# Mutating a nanobody against yeast RAM2

The target was RAM2, the protein farnesyltransferase/geranylgeranyltransferase type-1 subunit alpha of *Saccharomyces cerevisiae*.

Target sequence: MEEYDYSDVKPLPIETDLQDELCRIMYTEDYKRLMGLARALISLNELSPRALQLTAEIIDVAPAFYTIWNYRFNIVRHMMSESEDTVLYLNKELDWLDEVTLNNPKNYQIWSYRQSLLKLHPSPSFKRELPILKLMIDDDSKNYHVWSYRKWCCLFFSDFQHELAYASDLIETDIYNNSAWTHRMFYWVNAKDVISKVELADELQFIMDKIQLVPQNISPWTYLRGFQELFHDRLQWDSKVVDFATTFIGDVLSLPIGSPEDLPEIESSYALEFLAYHWGADPCTRDNAVKAYSLLAIKYDPIRKNLWHHKINNLN

Starting nanobody, numbered sequentially rather than by an antibody scheme: QVQLVESGGGMVQPGGSLRLSCAASGFIFSIYAMSWVRRAPGKGPEWVSTISGSGGSTSYADSVKGRFTISRDNAKNTLYLQMNSLKPEDTALYYCARDLTWEGSTTYEFDYWGQGTQVTVSS

Backbone model:
């Protein structure tokens, strides 16, 4: 850490109402000094190496403070314009930001700042982003901010070439990882203008294979429904997906609706939900939908029974 | 600051062995693939070997397969190259590089390099 001389700078105190002071946490004398110096340098519009270092010290103790991130961006933009090697300068800033990210994995300001750095960068690289993205997803595979940033990168670089395989690898590692399933959908919605019939058939087979492995996994059933809704006009899946989903519920729809102990176990309550939704869209199959929702309410998903009753009421 | 500092070079007879080290600092070492690249006198850079961030995957140029072993110690932020059965054509300045090359790419992409360490193989 570099030591800079601030003896020429008069720290500015916090200028707030006494009522606002009652909501404040207790600050150390070091924190008060850092913030006072920052307010002074911001008011002077000083864009210098010592100001840059000061923002790093403040981010270390208060990483959610938006004003400091904005000030740092202004300093970086100014100093890079005077640098002999703009690319190297911004790559060093990204390396510093990786260290901050490791220490603050849930802070969304880091990812917003990272987007700003990439937009400024004369030669940004998606490949350069991948190591930190992998580290953060490996640490928490459901970190919404990291997934959102990866999606932004795909769009910013117009580069989706590895995303289907990446989602597939994560699903192979943990078939329940809903974030990986969601990212797979993001790929199909955004990566291509035209999806071939062969690609759609291969995707249906992928979905069915994963359902077959773990039929009581909500993620691929939700994905299947979403995929069908988005691509319905190009799909001739109706009978195939109905036949497939039916294999997970046996003959429960042919049985009278009685007490729960008279009904058999089924392989997937999500199959029954999928079928109910599918049949509810067509008046010719509405009675099947009502029965499927009734069975969900009685035995196969009674925790959500009020939802199933509301769905039945909307059909009638 | 990213720094890569090579050491362990020297003079050795043909058939001898050397172990090169590269001390890394200023970045999260364990998440980056690392490579050794060499430059013989009057020639351009030649890729030698790459190791994944975890150390689980390695690759080698055909000219060094079976003789050189790349390894890393992520606890010490250090990259290694064990060079056995050295030949006069291995004489070069050896660089440690942070490797961004995409898997399956035909082009190498290195964003940081060390200063290099000299290896001389001669009688």
């Amino acid at each position: 850490m570099e030591e800079y001389d601030y003896s020429d700078v008069k720290p500015l105190p916090i200028e707030t109402d006494l009522q606002d002071e009652l909501c404040r946490i207790m600050y150390t004398e070091d924190y008060k000094r850092l913030m006072g110096l920052a307010r002074a340098l911001i008011s002077l519009n000083e864009l210098s190496p010592r100001a840059l270092q000061l923002t790093a010290e403040i981010i270390d103790v208060a990483p959610a403070f938006y004003t400091i991130w904005n000030y740092r961006f202004n300093i970086v933009r100014h100093m890079m314009s005077e640098s002999e090697d703009t690319v190297l300068y911004l790559n060093k800033e990204l390396d510093w930001l990786d260290e901050v990210t490791l220490n603050n994995p849930k802070n969304y300001q880091i990812w917003s700042y990272r987007q700003s750095l990439l937009k400024l960068h004369p030669s940004p690289s998606f490949k350069r982003e991948l190591p930190i993205l992998k580290l953060m997803i490996d640490d928490d595979s459901k970190n919404y901010h990291v997934w959102s940033y990866r999606k932004w990168c795909c769009l910013f670089f117009s580069d989706f070439q590895h995303e289907l395989a990446y989602a597939s690898d994560l699903i192979e590692t943990d078939i329940y990882n809903n974030s990986a399933w969601t990212h797979r959908m993001f790929y199909w919605v955004n990566a291509k203008d035209v999806i071939s019939k062969v690609e759609l058939a291969d995707e249906l087979q992928f979905i069915m294979d994963k359902i077959q492995l773990v039929p009581q996994n909500i993620s691929p059933w939700t994905y299947l429904r979403g995929f069908q809704e988005l691509f319905h006009d190009r799909l001739q899946w109706d009978s195939k997906v109905v036949d497939f989903a039916t294999t997970f519920i046996g003959d429960v729809l042919s049985l009278p609706i009685g007490s729960p102990e008279d009904l058999p176990e089924i392989e997937s309550s999500y199959a029954l939900e999928f079928l109910a939704y599918h049949w509810g869209a067509d008046p010719c199959t509405r009675d099947n939908a009502v029965k499927a929702y009734s069975l969900l309410a009685i035995k196969y998903d009674p925790i959500r029974k009020n939802l199933w009753h509301h769905k039945i009421n909307n059909l009638n | 600051q990213v720094q890569l500092v090579e050491s362990g070079g020297g003079m050795v007879q043909p058939g001898g062995s050397l172990r090169l080290s590269c001390a890394a600092s200023g970045f999260i070492f364990s998440i980056y693939a690392m490579s050794w690249v060499r430059r013989a006198p009057g020639k351009g850079p030649e890729w030698v070997s790459t190791i994944s961030g975890s150390g689980g995957s390695t690759s080698y140029a055909d000219s060094v397969k079976g003789r050189f072993t790349i390894s890393r110690d992520n606890a010490k932020n250090t990259l290694y190259l064990q060079m056995n059965s050295l030949k006069p054509e291995d004489t070069a300045l050896y660089y440690c590089a942070r490797d961004l090359t995409w898997e399956g790419s035909t082009t190498y992409e290195f964003d940081y390099w060390g200063q290099g360490t000299q290896v001389t193989v001669s009688s």

All structures and binding outcomes here were computed predictions, and none was measured at the bench.

## G104Y/S105D/T107S

G104Y/S105D/T107S, in CDR3, left predicted binding to the target about unchanged. Gly104 had made no consistent contact, whereas the new tyrosine lay against the target's His162. Ser105 had only grazed the target's Lys127, and aspartate turned that into a salt bridge. Position 107 stayed out of the interface as either threonine or serine. The new contacts were chemically sensible but brought no clear advantage, so the starting design remained the running best.

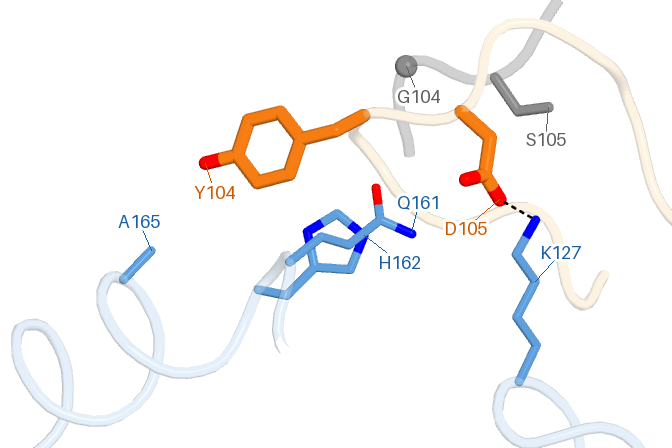
S105D and G104Y, with old side chains in gray, new ones in orange, and the target's Lys127, Gln161, His162 and Ala165 in blue. In every panel, a dashed line is a polar contact in that particular model; the text follows the consensus of the predictions, so the two can differ.

## W102Y

The W102Y variant was predicted to bind the target worse and was dropped. In the running best, Trp102 of CDR3 rested against the target's Lys127, Leu130 and His162. With tyrosine there, the binder could not be placed reliably, so there were no new contacts to interpret. A phenol ring may have suited that patch less well than the broad indole, but this mutant alone could not show that the position needed a large residue.

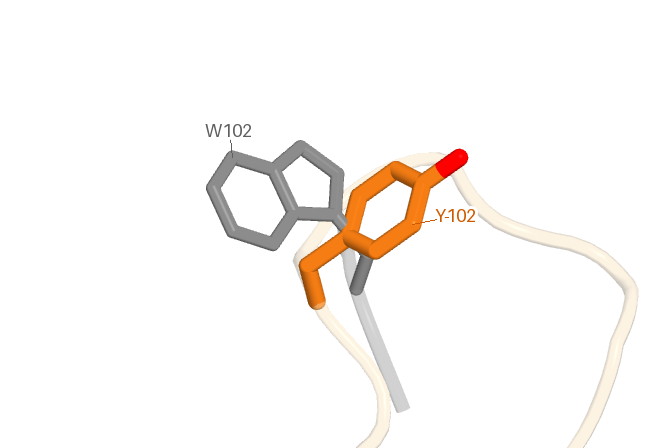
W102Y, with the earlier binder superimposed on the new pose.

## I28L/Y32W

With I28L/Y32W, both in CDR1, the binder ranked above the running best in predicted binding. Ile28 had touched the target's Asp98, Glu99 and Leu102, and leucine retained Asp98 and Leu102 in this model. Tyr32 had hydrogen-bonded to the target's Asp98 and leaned on its Pro131. Tryptophan gave up that bond, kept Pro131 and reached the target's Arg128. Nearby, the binder's Phe27 settled against the target's Asp95.

An indole offers a wide, flat face to proline and arginine side chains, which may have outweighed the lost hydrogen bond. Neither mutation was tried alone, however, so the credit belonged to the pair. This mutant became the running best.

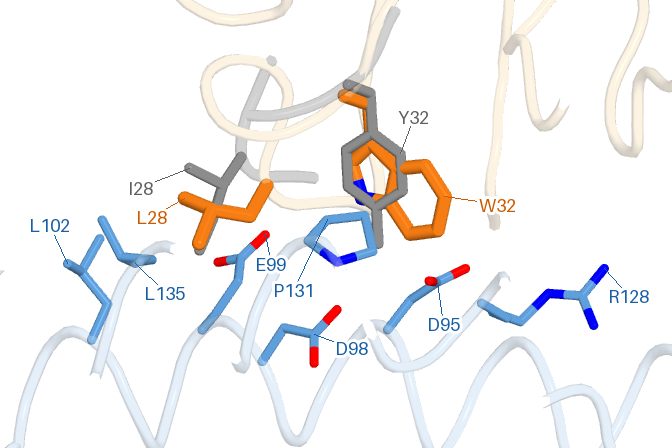
I28L and Y32W beside the target's Asp95, Asp98, Glu99, Leu102, Arg128, Pro131 and Leu135.

## D111N/Y112R

The D111N/Y112R form of the binder was predicted to grip the target far less tightly. At the end of CDR3, Asp111 had formed a salt bridge with the target's Arg128, while Tyr112 lay against the target's Leu88 and hydrogen-bonded to its Asp95. The mutant gave no trustworthy binding geometry.

Asparagine removed the negative charge facing Arg128, and arginine replaced an aromatic ring with a positive charge. Since the binder's Arg98 already sat close to the target's Arg128, excess positive charge was a plausible cause, though the two mutations could not be separated. Both were discarded.

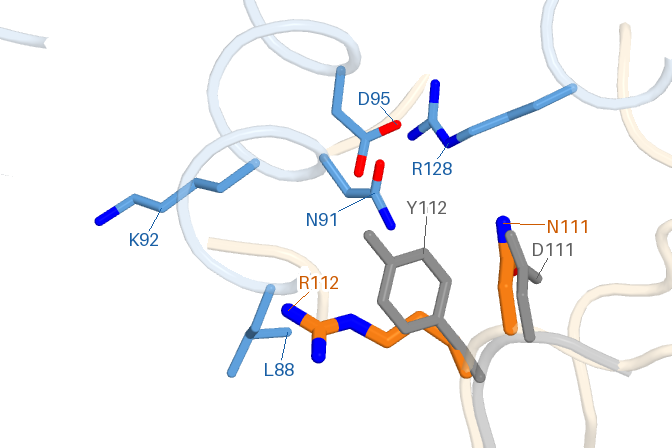
D111N and Y112R with the target's Leu88, Asn91, Lys92, Asp95 and Arg128.

## S30K

Carrying S30K, the binder was expected to bind the target much as before. Ser30 in CDR1 had no regular partner, whereas lysine reached the target's Leu102, presumably through the hydrocarbon part of its side chain. The binder's Ile31 also picked up the target's Asp98. These additions made no clear difference, and the running best was retained.

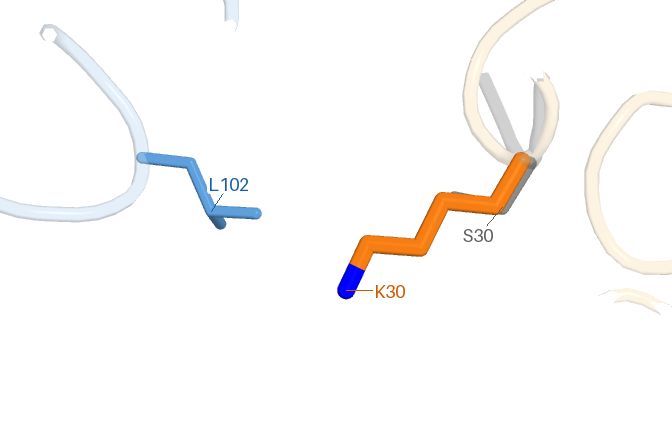
S30K next to the target's Leu102.

## S30K/S54E

S30K/S54E strengthened predicted binding to the target. Lys30 again met the target's Leu102, and the binder's Ile31 again met the target's Asp98. In CDR2, Ser54 had made no lasting contact, and glutamate just brushed the target's Lys134.

Because S30K alone had been neutral on the same background, S54E made the difference, at least in the presence of Lys30. Attraction between the carboxylate and Lys134 could act without a close salt bridge, but so slight a contact explained the gain only tentatively. Both mutations were carried forward.

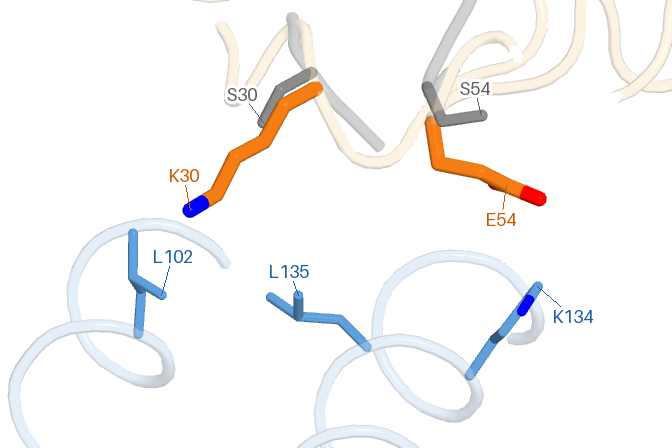
S30K and S54E with the target's Leu102, Lys134 and Leu135.

## W102T/G104Y

The W102T/G104Y variant brought neither gain nor loss in predicted binding. Threonine kept the contact that Trp102 had made with the target's Lys127 but let go of Leu130 and His162. Tyr104, replacing an uninvolved glycine, took over His162 with both packing and a hydrogen bond. The binder's Gln1 and Ser105 also gained hydrogen bonds, to the target's Lys92 and Lys127 respectively.

The tryptophan was therefore replaceable, despite the result with W102Y. Compensation by Tyr104 was one possible reading, and another was that the loop simply accommodated threonine better than tyrosine at 102. The mutant was not kept.

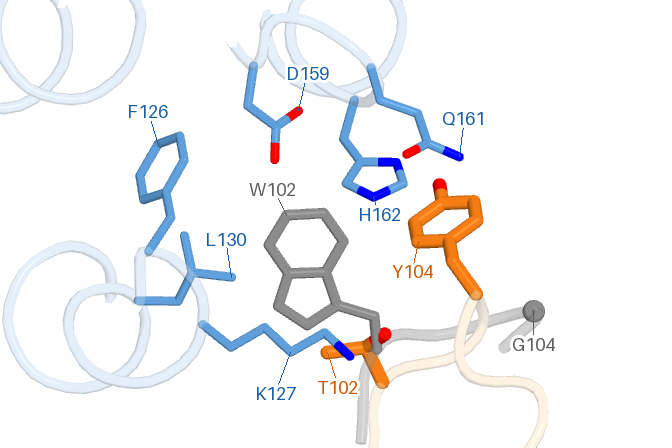
W102T and G104Y near the target's Lys127, Leu130, Gln161 and His162.

## E103P/G104Y/S105D

With E103P/G104Y/S105D, the design ranked alongside the running best as a predicted binder. Glu103 had skimmed the target's His162, and proline lost that touch. Tyr104 and Asp105 engaged the target where glycine and serine had not, the ring against His162 and the carboxylate paired with Lys127.

Elsewhere, the binder's Leu100 gained the target's Lys127, and its Tyr112 met the target's Leu88. In CDR1, however, Leu28 lost the target's Asp98 and Glu99, and Ile31 also lost Asp98. The binder's Glu54 came near the like-charged Asp138 of the target. These changes may have cancelled out, and the running best stood.

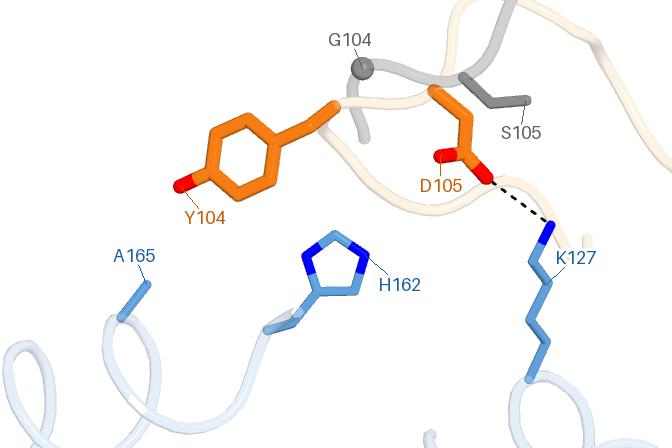
G104Y and S105D with the target's Lys127, His162 and Ala165.

## G104Y/S105D

The G104Y/S105D form was modelled as holding the target about as tightly as the running best. From two previously idle positions, Tyr104 lay across the target's His162 and Ala165 and hydrogen-bonded to its Asp169, while Asp105 formed a salt bridge with Lys127 and a hydrogen bond with His162.

In exchange, the binder's Trp102 left the target's Lys127, its Tyr112 lost the hydrogen bond to the target's Asp95, and its Glu103 approached the target's acidic Asp169. Richer local contacts again failed to improve the whole, and the pair was set aside.

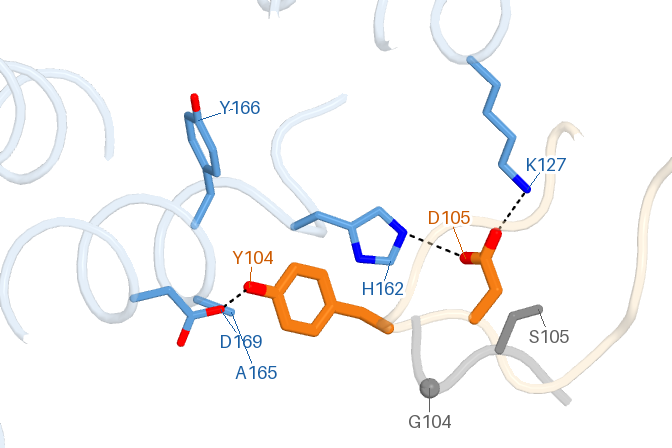
G104Y and S105D, with the earlier binder overlaid on the new pose, beside the target's Lys127, His162, Ala165, Tyr166 and Asp169.

## S52R/W102T/Y108T

Given S52R/W102T/Y108T, the binder was predicted to bind about as readily as before. Positions 52 in CDR2 and 108 in CDR3 had no stable contact before or after mutation. Thr102 again kept only the target's Lys127 from the tryptophan's patch. The binder's Tyr112 gained the target's Leu88, and its Ile31 lost the target's Asp98.

Here threonine was tolerated without Tyr104, which argued against a strict need for an aromatic ring on the target's His162. The contacts did not explain why tyrosine at 102 had fared worse. The running best did not change.

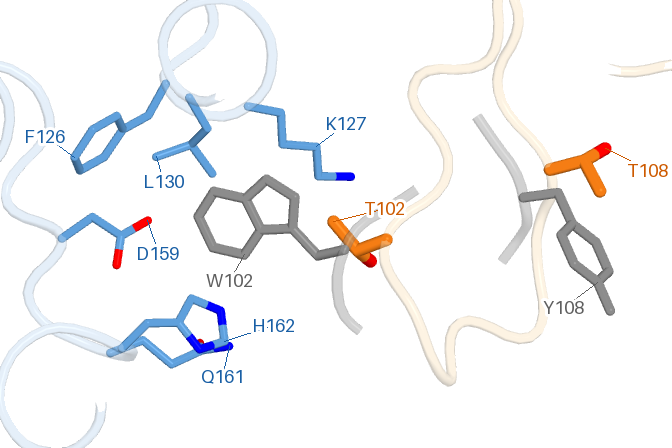
W102T and Y108T, with target residues including Lys127, Leu130 and His162.

## W102T/G104Y/S105D/T107G

W102T/G104Y/S105D/T107G slightly strengthened computed binding. Thr102 only skirted the target's Lys127, Leu130 and His162, where tryptophan had been seated. Tyr104 now covered His162 and Asp105 formed a salt bridge with Lys127, contacts that glycine and serine had lacked. Position 107 remained without a target partner.

W102T/G104Y and G104Y/S105D had each been neutral, so the small gain belonged to the fuller combination. A smaller residue at 102 and a flexible glycine at 107 may have let the loop present Tyr104 and Asp105 with less strain, but no mutant isolated that effect. All four mutations entered the running best.

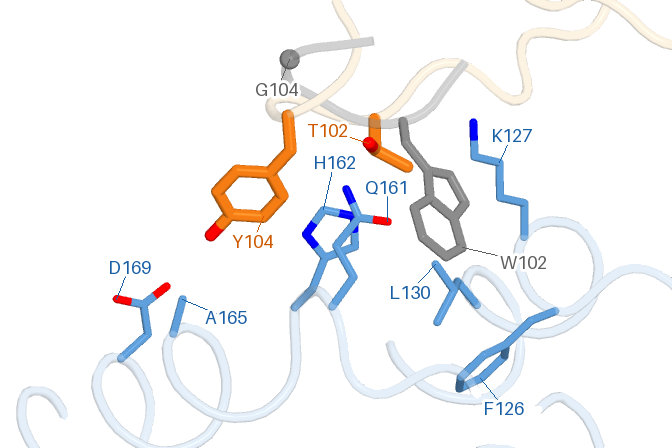
W102T and G104Y among target residues including Lys127, Leu130, His162, Ala165 and Asp169.

## Y108T

The Y108T variant came out level in predicted binding. Neither side chain at this CDR3 position engaged the target consistently. Indirectly, the binder's Tyr104 gained the target's Tyr166 and Asp169, and its Asp105 hydrogen-bonded to the target's His162, while Phe27 in CDR1 slipped off the target's Asp95. The ring at 108 appeared dispensable, but removing it offered nothing and the mutation was not adopted.

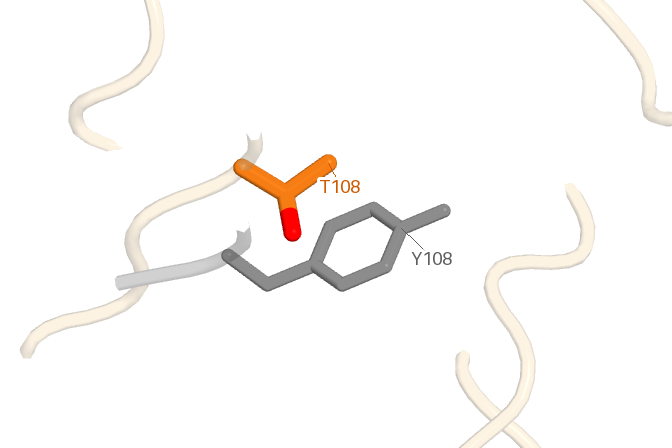
Y108T, with no target residue near enough to be drawn.

## E103P

With E103P, the binder's expected affinity ranked beside that of the running best. Glu103 in CDR3 had sat near the target's Asp169, and proline removed this like-charge pairing without making a contact of its own. The binder's Tyr104 gained the target's Tyr166 and Asp169, its Gln1 reached the target's Leu88, and its Phe27 lost the target's Asp95. Either the repulsion was mild or its relief was offset elsewhere. Glu103 stayed.

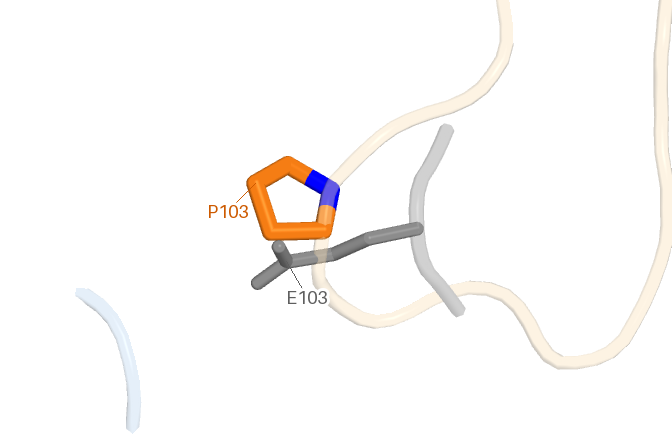
E103P, with no target residue within drawing distance.

## T106L

The T106L form was predicted to grip the target about as firmly as the running best. Neither threonine nor leucine at this CDR3 position found a lasting partner, so the added hydrophobic surface apparently had nothing on the target to bury against. The binder's Lys30 lost the target's Leu102 at no evident cost. The mutation was left out.

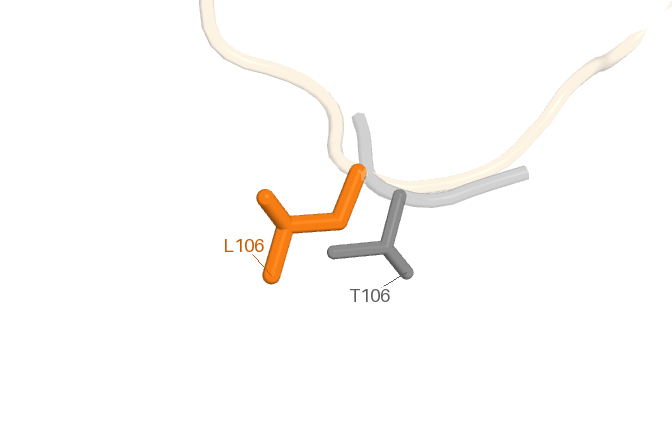
T106L, with no target residue close enough to appear.

## The overall best design

The best design carried I28L/S30K/Y32W/S54E/W102T/G104Y/S105D/T107G. It was predicted to bind far better than the starting nanobody, although confidence in its modelled interface was only moderate.

Final sequence: QVQLVESGGGMVQPGGSLRLSCAASGFLFKIWAMSWVRRAPGKGPEWVSTISGEGGSTSYADSVKGRFTISRDNAKNTLYLQMNSLKPEDTALYYCARDLTTEYDTGYEFDYWGQGTQVTVSS

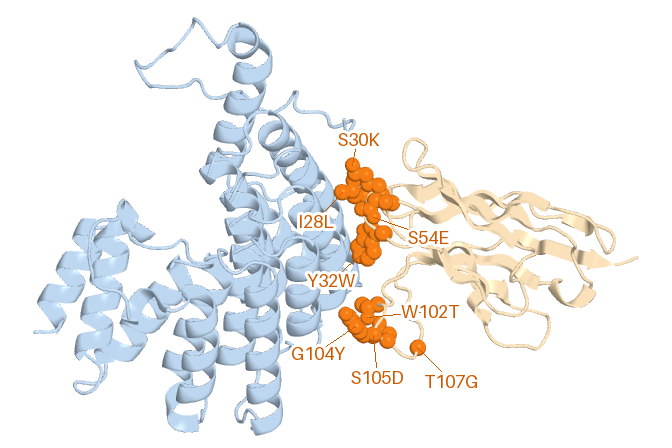
The whole final complex, with the target in pale blue, the binder in pale orange, and side chains that differ from the start as orange spheres.

## What the predictions favored against RAM2

On this helical surface, the predictions favored a hydrophobic CDR1. Leu28 lay against the target's Asp98, Glu99 and Leu102, and Trp32 against its Arg128 and Pro131, the two having helped as a pair. Ile31 covered the target's Asp98, Pro131, Ile132 and Leu135, and Phe27 met its Asp95. An acidic residue at binder position 54, near the target's Lys134, helped in the company of Lys30.

In CDR3, the favored design matched the target's charges, with binder Arg98 paired to target Asp95, and binder Asp105 and Glu109 to target Lys127. The binder's Leu100 rested on the target's Arg128, and its Tyr104 on the target's His162. Tyr104 and Asp105 paid off only alongside Thr102 and Gly107, and then slightly.

Binder position 102 accepted tryptophan or, in combinations, threonine, but tyrosine was disfavored. The clearest change to avoid was D111N/Y112R, so an acid at 111 and an aromatic residue at 112 remained the safer choice, even though neither was among the final model's steady contacts. Mutating 103, 106 or 108 alone gained nothing, and added contacts often left predicted binding where it was.